# Editing a minibinder against a HEPN AbiJ protein

The target is a bacterial HEPN AbiJ-N-terminal domain-containing protein.

Target: MATHDNDDDNSQNFIKLCNNILEKEMSGYRFVNRVITSITSKEEIDSIEQAIKNSDRLNGASTHFNSALQLLSDRKNPDYRNSIKESISAIESTCMVITGDSNATLGKALKTIESSLEKELHPALRGAFEKLYGYTSDAEGIRHGLMEEPNLKFEDAKFMLVVCSGFVNYLKDKIKD

Starting binder: MIDIKNLTPEEAEKYLKKGKLVKYDDKDRKLYIQVGPDLYIVIVFDEDSDNIIDKIILIRRKK

Co-folded model of the target and the binder:
């Protein structure tokens, strides 16, 4: 029997115990991927951690999500704008992996997924993903997108991190293998 | 008298089961957890990235 004695398992137990204490004491903080931050929703934390703790194929996306988390969680000098950029970069990294093309667009990645599934995504769902991406990347057709907002806040960066994490988690489930 | 010992995450786990949060704020860069009458776990955050754990300390204070 090979005993699995990896740091991740031991560190996860320590972190879980810390979060149990923080939750019991009604703290406004939790550890998310070993980063202390003002995210207390278990669902949001699970989505972010799932997106970060992934296979070697999606290491680029995981790196971007971890950077996004650290940037919004920095207590002295939070950088919400660059946090959002990192969340979007995670989407772009995932698209490149899905298509095998370093210049792939979101549209191409979605089309590749549809081909793999042998069915089309619902037009509304495809449109929602494309509009979310355009909202944050200054794509044509979106006026006054998120990146033009002069006073980005923690809530904006958290929203994007959670949504992009969920999107990547969805894409990963669709392309298994 | 104050005794200070660095802990691994695994070593800290046995103390944390009975832990109570005492203090955390961003100015201190430390999270204090009381794990006994005179015994505390202190999580120290990194000087440059104040949201990342640097080290875990067990502190015993003798009255």
């Amino acid at each position: 029997m090979a005993t699995h004695d990896n740091d991740d398992d031991n560190s996860q137990n320590f972190i879980k115990l810390c979060n149990n204490i923080l939750e019991k004491e009604m703290s406004g903080y939790r550890f998310v991927n070993r980063v202390i931050t003002s995210i207390t929703s278990k669902e949001e934390i699970d989505s972010i951690e799932q997106a970060i703790k992934n296979s070697d194929r999606l290491n680029g996306a995981s790196t971007h999500f971890n950077s996004a988390l650290q940037l919004l969680s920095d207590r002295k000098n939070p950088d919400y704008r660059n946090s959002i950029k990192e969340s979007i970069s995670a989407i772009e990294s995932t698209c490149m992996v899905i298509t095998g093309d370093s210049n792939a667009t979101l549209g191409k990645a979605l089309k590749t997924i549809e081909s793999s599934l042998e069915k089309e995504l619902h037009p509304a769902l495809r449109g929602a993903f494309e509009k979310l991406y355009g909202y944050t990347s200054d794509a044509e057709g979106i006026r006054h997108g998120l990146m033009e907002e002069p006073n980005l806040k923690f809530e904006d960066a958290k929203f994007m991190l959670v949504v992009c994490s969920g999107f990547v988690n969805y894409l990963k489930d669709k392309i298994k293998d | 008298m104050i005794d200070i010992k660095n802990l691994t995450p695994e070593e800290a786990e046995k103390y944390l089961k009975k832990g109570k949060l005492v203090k955390y704020d961003d100015k201190d860069r430390k999270l204090y957890i009381q794990v006994g009458p005179d015994l505390y776990i202190v999580i120290v955050f990194d000087e440059d990235s104040d949201n990342i754990i640097d080290k875990i300390i067990l502190i015993r204070r003798k009255k």

All structures and binding outcomes here are computed predictions rather than measurements.

## The binder's helix and the interface rim

Q: Binder Glu13, in the helix, touches target Asn13, Phe14 and Leu17 and hydrogen-bonds to Phe14's backbone. In the binder's loop, Glu47 grazes target Lys76 and Ile53 rests on target Phe31. Does Glu13→Leu + Glu47→Ile + Ile53→Val leave predicted binding unchanged?

A: No, predicted binding goes down, so the starting binder remains the current lead. Leu13 loses the hydrogen bond, Ile47 makes no steady contact, and Val53 adds a backbone bond to target Arg34. Packing lost elsewhere on target Phe14, Ile21 and Ile36 may explain the decline.

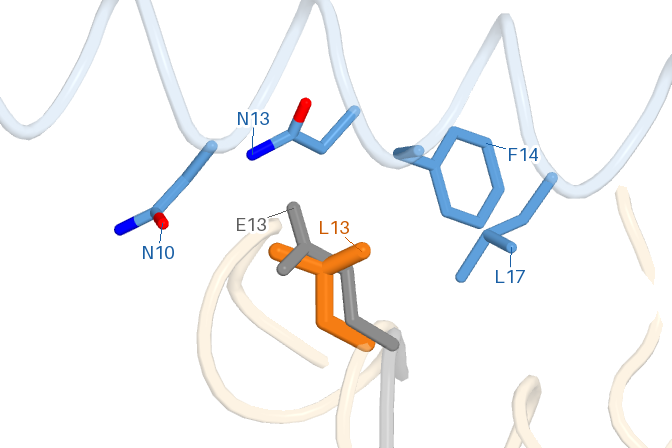
Glu13→Leu, with the old side chain gray, the new one orange, and target Asn10, Asn13, Phe14 and Leu17 blue. Dashes in these pictures mark polar contacts in a single prediction; the text counts only contacts that most of the models share.

Q: Binder Lys20, on a strand, only brushes target Ile21 and Glu25. Is the Lys20→Arg version predicted to be a better binder than the current lead?

A: No, they are predicted to be on par, and the edit is dropped. Arginine keeps the charge and the marginal contact, which probably explains the tie.

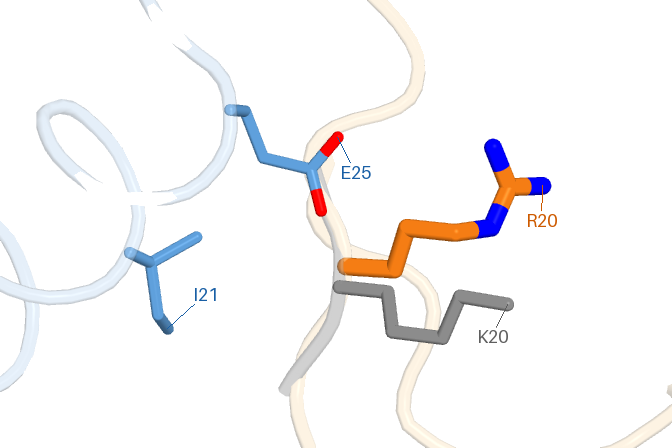
Lys20→Arg near target Ile21 and Glu25.

Q: Binder Ala12 and Glu13 in the helix and Ile43 on a strand all touch target Phe14. Is the Ala12→Glu + Glu13→Pro + Ile43→Glu variant expected to bind less well than the current lead?

A: Yes, far less well in the prediction. No reliable pose emerges. Charges beside an aromatic ring and a proline within a helix could each do harm, but this step cannot separate them.

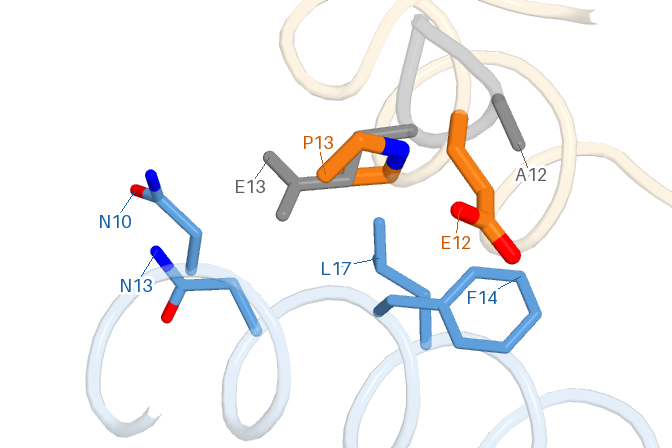
Ala12→Glu + Glu13→Pro, laid onto the earlier pose, near target Phe14 and Leu17.

Q: Binder Glu47 lies at the rim, just reaching target Lys76. Does Glu47→Arg leave predicted binding unchanged?

A: Yes, it is predicted to be about the same, and Glu47 stays. The arginine finds no steady partner, suggesting that charge matters little here.

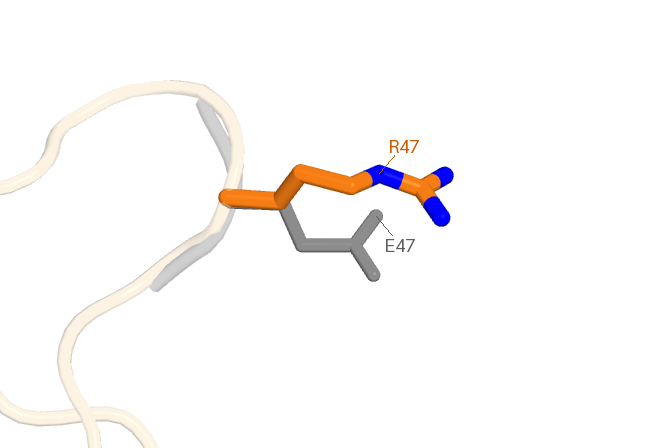
Glu47→Arg, with no target residue close enough to draw.

Q: Binder Glu13 lies against the target helix carrying Asn13, Phe14 and Leu17. Does Glu13→Gln make a better predicted binder?

A: No, the two are modelled as comparable, and the current lead stands. Glutamine keeps the packing and hydrogen-bonds to the backbone of target Asn10 instead, so the negative charge appears dispensable.

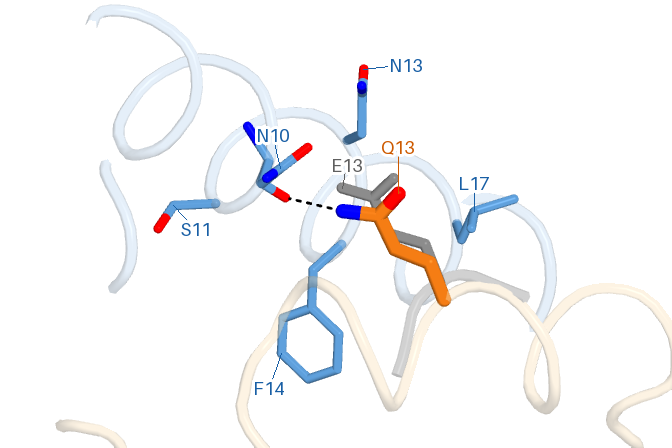
Glu13→Gln beside target Asn10, Asn13, Phe14 and Leu17.

## The hydrophobic centre

Q: Binder Ile33, on a strand, rests against target Ile21. Is the Ile33→Lys variant predicted to bind less well?

A: Yes, predicted binding is much poorer. With no dependable pose to inspect, the likely cause is the cost of burying a charge against a nonpolar side chain.

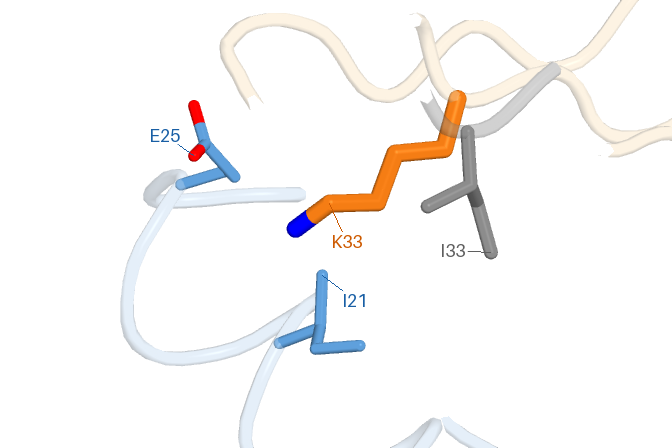
Ile33→Lys near target Ile21 and Glu25.

Q: Binder Ile56, on another strand, contacts target Phe14. Does Ile56→Arg leave modelled binding unchanged?

A: No, modelled binding falls steeply. The binder cannot be placed with confidence, plausibly because a long, charged arginine fits badly into the hydrophobic cluster around that ring.

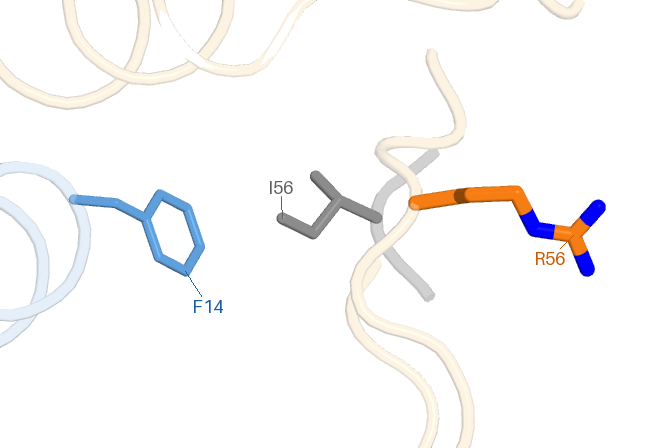
Ile56→Arg, laid onto the earlier pose, beside target Phe14.

Q: In the binder's helix, Glu10 grazes target Asn10, while Leu16 covers target Phe14, Leu17 and Ile21. Binder Leu21, on a strand, meets target Leu22 and Glu25. Is Glu10→Asp + Leu16→Lys + Leu21→Met predicted to improve on the current lead?

A: No, it is a far poorer predicted binder, without a trustworthy pose. Lys16 is the natural suspect, since it puts charge on a nonpolar patch, though the other edits may contribute.

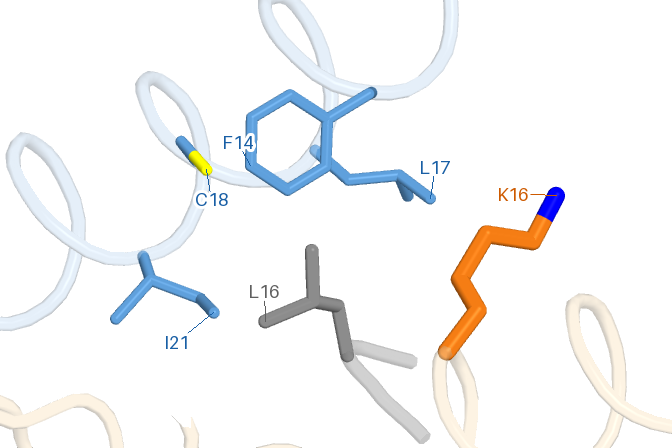
Leu16→Lys, laid onto the earlier pose, near target Phe14, Leu17 and Ile21.

Q: Binder Leu31, on a strand, sits against target Phe31. Is the Leu31→Phe variant expected to bind less well?

A: Yes, it is predicted to bind less well. The new ring also reaches target Leu22 and Ile36, but binder Leu21 loses its contact with target Leu22. The extra bulk may displace neighbouring packing.

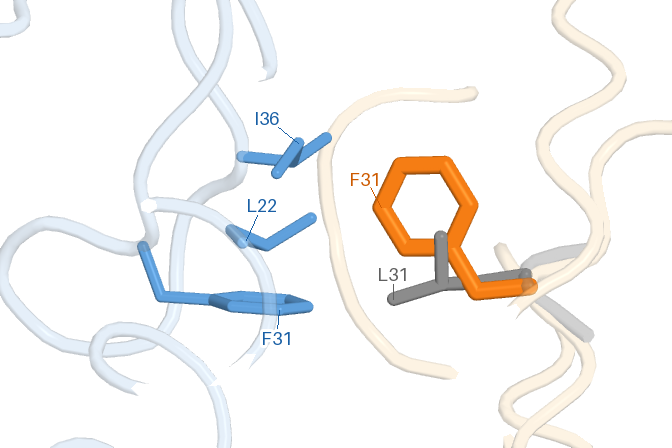
Leu31→Phe among target Leu22, Phe31 and Ile36.

## Around the target's strands

Q: Binder Asn51, in a loop, touches target Val35, Ile36 and Ser73, pairs backbones with Ile36, and hydrogen-bonds to the target backbone at Gln70 and Ser73. Does Asn51→Ala leave predicted binding unchanged?

A: No, predicted binding goes up, and this variant becomes the current lead. Alanine keeps the backbone pairing and still touches target Ile36 and Ser73. Perhaps the lost hydrogen bonds did not repay the cost of stripping water from asparagine.

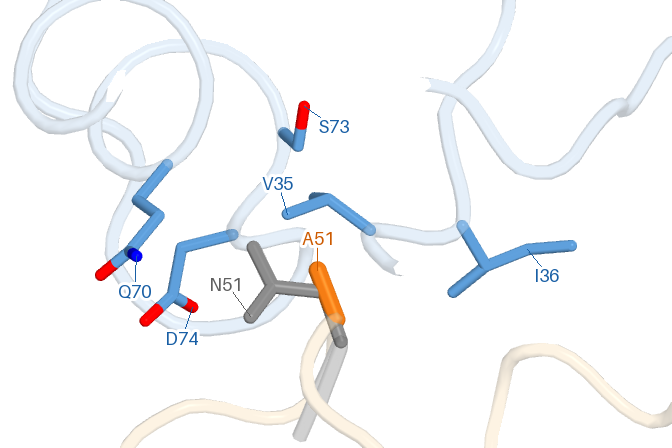
Asn51→Ala beside target Val35, Ile36, Gln70 and Ser73.

Q: Binder Ile43 bridges target Phe14 and Phe31. Is the Ile43→Met version a better predicted binder than the current lead?

A: No, it is predicted to be far poorer. Methionine touches only target Phe31, the pose shifts, and hydrogen bonds to target Asn10 and Lys76 disappear. Isoleucine's branched shape seems to matter as well as its hydrophobicity.

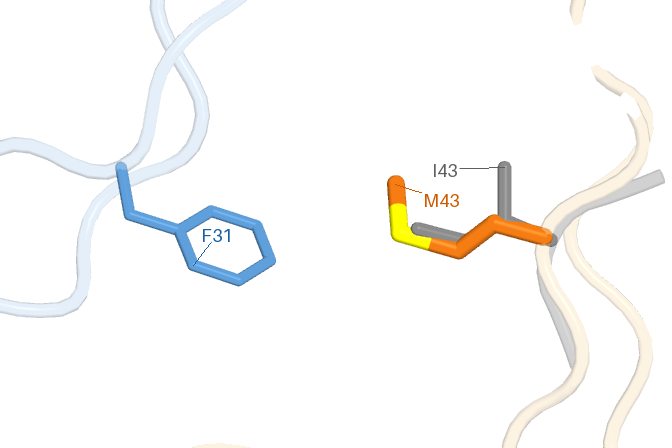
Ile43→Met beside target Phe31, with the old binder laid onto the new pose.

Q: Binder Leu31 also leans on target Phe31. Is Leu31→Val modelled to bind less well?

A: Yes, far less well in the model. Valine scarcely reaches the ring, and binder Ala51 loses its packing against target Ile36. Since phenylalanine also fares worse, this site seems sensitive to size in both directions.

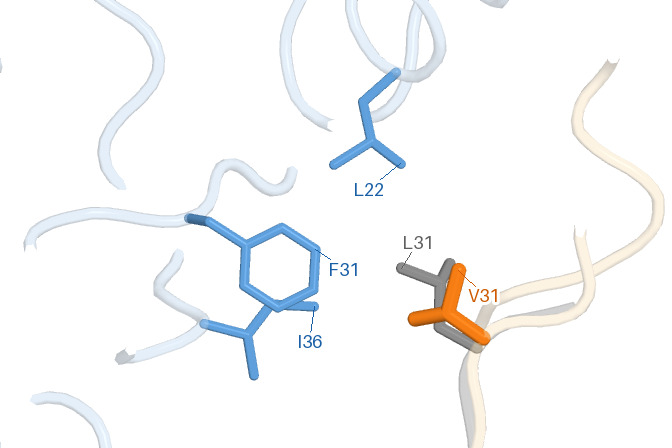
Leu31→Val near target Leu22, Phe31 and Ile36.

Q: Binder Pro9 and Glu13 both contact target Phe14 from the helix, while binder Ser49, in a loop, skims target Asp74. Does Pro9→Phe + Glu13→Ser + Ser49→Asn leave computed binding unchanged?

A: No, computed binding rises, and all three edits enter the current lead. Phe9 spreads across target Asp5, Asn10, Ser11, Phe14 and Arg34, while Ser13 makes little contact. Asn49 touches target Asp74 and hydrogen-bonds to the backbone of target Gln70. Either the ring or the new bond could drive the gain, as neither is tested alone.

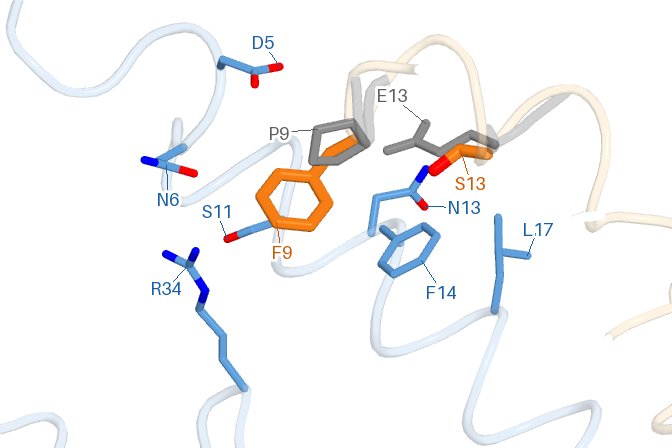
Pro9→Phe + Glu13→Ser near target Asp5, Ser11, Phe14 and Arg34.

Q: Binder Ile53 reaches from its loop to target Phe31. Is the Ile53→Pro version expected to be the better binder?

A: No, it is a much poorer one in the prediction. Proline leaves target Phe31 and merely grazes target Phe14, and binder Ile43 loses Phe31 too. New salt bridges to target Asp74 and Arg75 apparently cannot replace that packing.

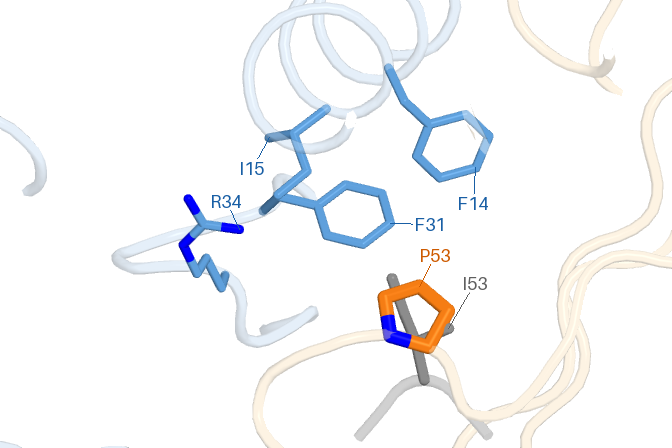
Ile53→Pro near target Phe14, Phe31 and Arg34.

## The binder's sheet and the loops near target Arg75

Q: Binder Lys20 brushes target Ile21 and Glu25, and binder Ile43 spans target Phe14 and Phe31. Binder Asp50, in a loop, forms a salt bridge with target Arg75 but lies near like-charged target Asp74. Is Lys20→Arg + Ile43→Trp + Asp50→Asn predicted to bind less well?

A: Yes, predicted binding drops sharply, with no reliable pose. Arg20 alone is neutral in an earlier step, so suspicion falls on tryptophan's bulk, the loss of the salt bridge, or both.

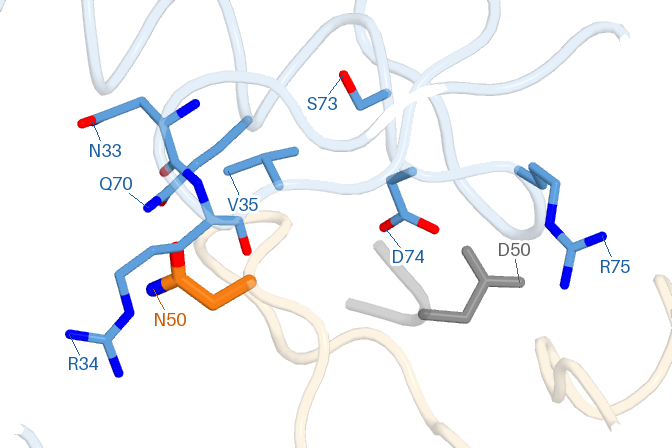
Asp50→Asn, laid onto the earlier pose, near target Asp74 and Arg75.

Q: Binder Ile41, on a strand, has no lasting target contact. Does Ile41→Val leave predicted binding unchanged?

A: Yes, the prediction is essentially unchanged, and Ile41 stays. Valine makes no steady contact either, which probably explains the tolerance.

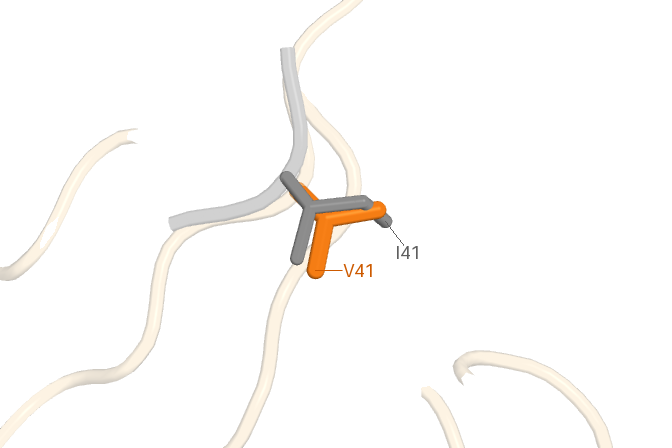
Ile41→Val, with no target residue near enough to show.

Q: In the binder's loops, Gly19 grazes target Ile21, while Tyr24 touches target Tyr29, Ile36 and Arg75 and hydrogen-bonds to that arginine. Binder Leu31 meets target Phe31. Does Gly19→Leu + Tyr24→Phe + Leu31→Ile give a better predicted binder?

A: No, it is predicted to be far poorer. Leu19 adds little contact, Phe24 keeps the packing without the hydrogen bond, and Ile31 still meets target Phe31. Binder Leu21 comes away from target Leu22 and Glu25, which may matter, but no single edit can be blamed.

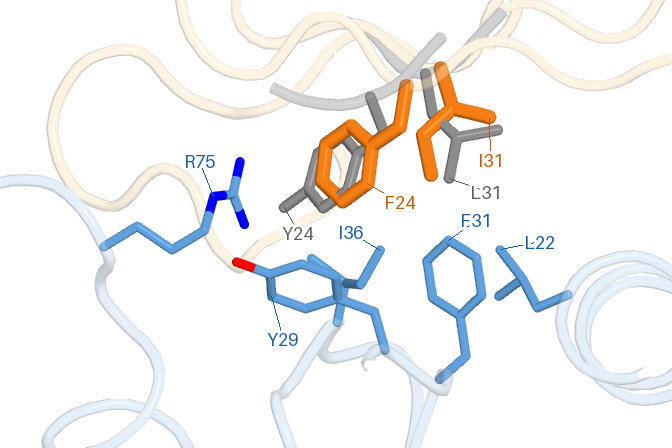
Tyr24→Phe + Leu31→Ile among target Tyr29, Phe31, Ile36 and Arg75.

Q: Binder Tyr24 offers target Arg75 both packing and a hydrogen bond. Is the Tyr24→Met variant expected to bind less well?

A: No, it is predicted to bind about as well, though the current lead keeps tyrosine. Methionine preserves the packing on target Tyr29, Ile36 and Arg75. The arginine gains a salt bridge from binder Asp26 and a backbone hydrogen bond from binder Asp50, possibly offsetting the missing hydroxyl.

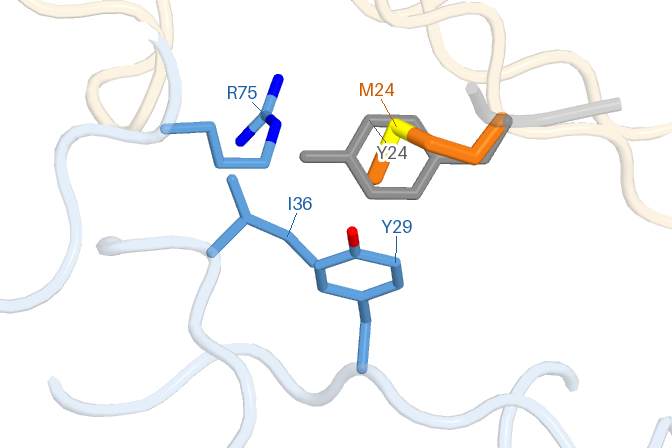
Tyr24→Met beside target Tyr29, Ile36 and Arg75.

Q: Binder Ala12 touches target Phe14, binder Ser13 skims the same target helix, and binder Tyr24 sits against target Tyr29, Ile36 and Arg75. Does Ala12→Val + Ser13→His + Tyr24→Leu leave modelled binding unchanged?

A: No, modelled binding goes down. Val12 retains target Phe14, His13 meets target Asn13 and Leu17, and Leu24 makes the same contacts as the tolerated methionine. The contacts do not explain the decline.

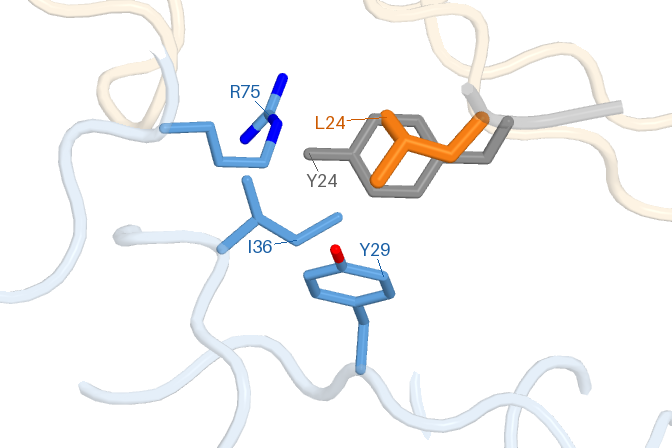
Tyr24→Leu beside target Tyr29, Ile36 and Arg75.

## The whole interface

The best design carries Pro9→Phe + Glu13→Ser + Ser49→Asn + Asn51→Ala. Its interface is modelled with confidence, and it is predicted to bind far better than the starting binder.

Final binder: MIDIKNLTFEEASKYLKKGKLVKYDDKDRKLYIQVGPDLYIVIVFDEDNDAIIDKIILIRRKK

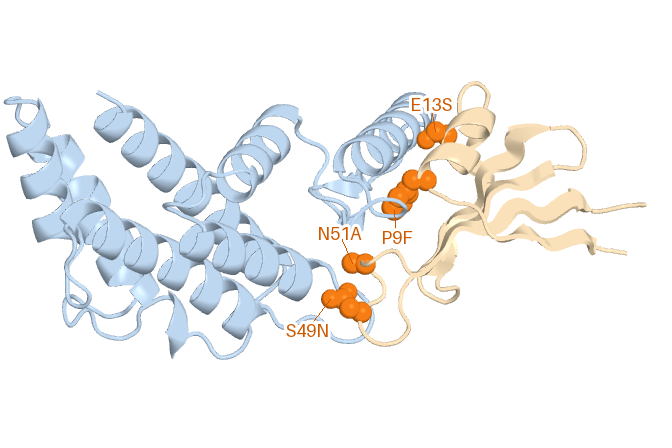
The final complex, with the target pale blue, the binder pale orange and side chains that differ from the start as orange spheres.

The predictions favor a closely fitted hydrophobic face over target Phe14, Ile21, Phe31 and Ile36, built from binder Ala12, Leu16, Leu31, Ile33, Ile43, Phe45, Ile53 and Ile56. Shape appears to count, since leucine at 31 and isoleucine at 43 outperform every variant that replaces them.

Around that face, they favor a small alanine at binder position 51, backbone-paired with target Ile36, and either tyrosine or methionine at 24 against target Arg75. Binder Phe9, Ser13 and Asn49 are favored as a group, while positions 20, 41 and 47 tolerate the single edits tried. The predictions argue against charge in the hydrophobic face, proline at 53, and trading packing on target Phe31 for salt bridges at the rim.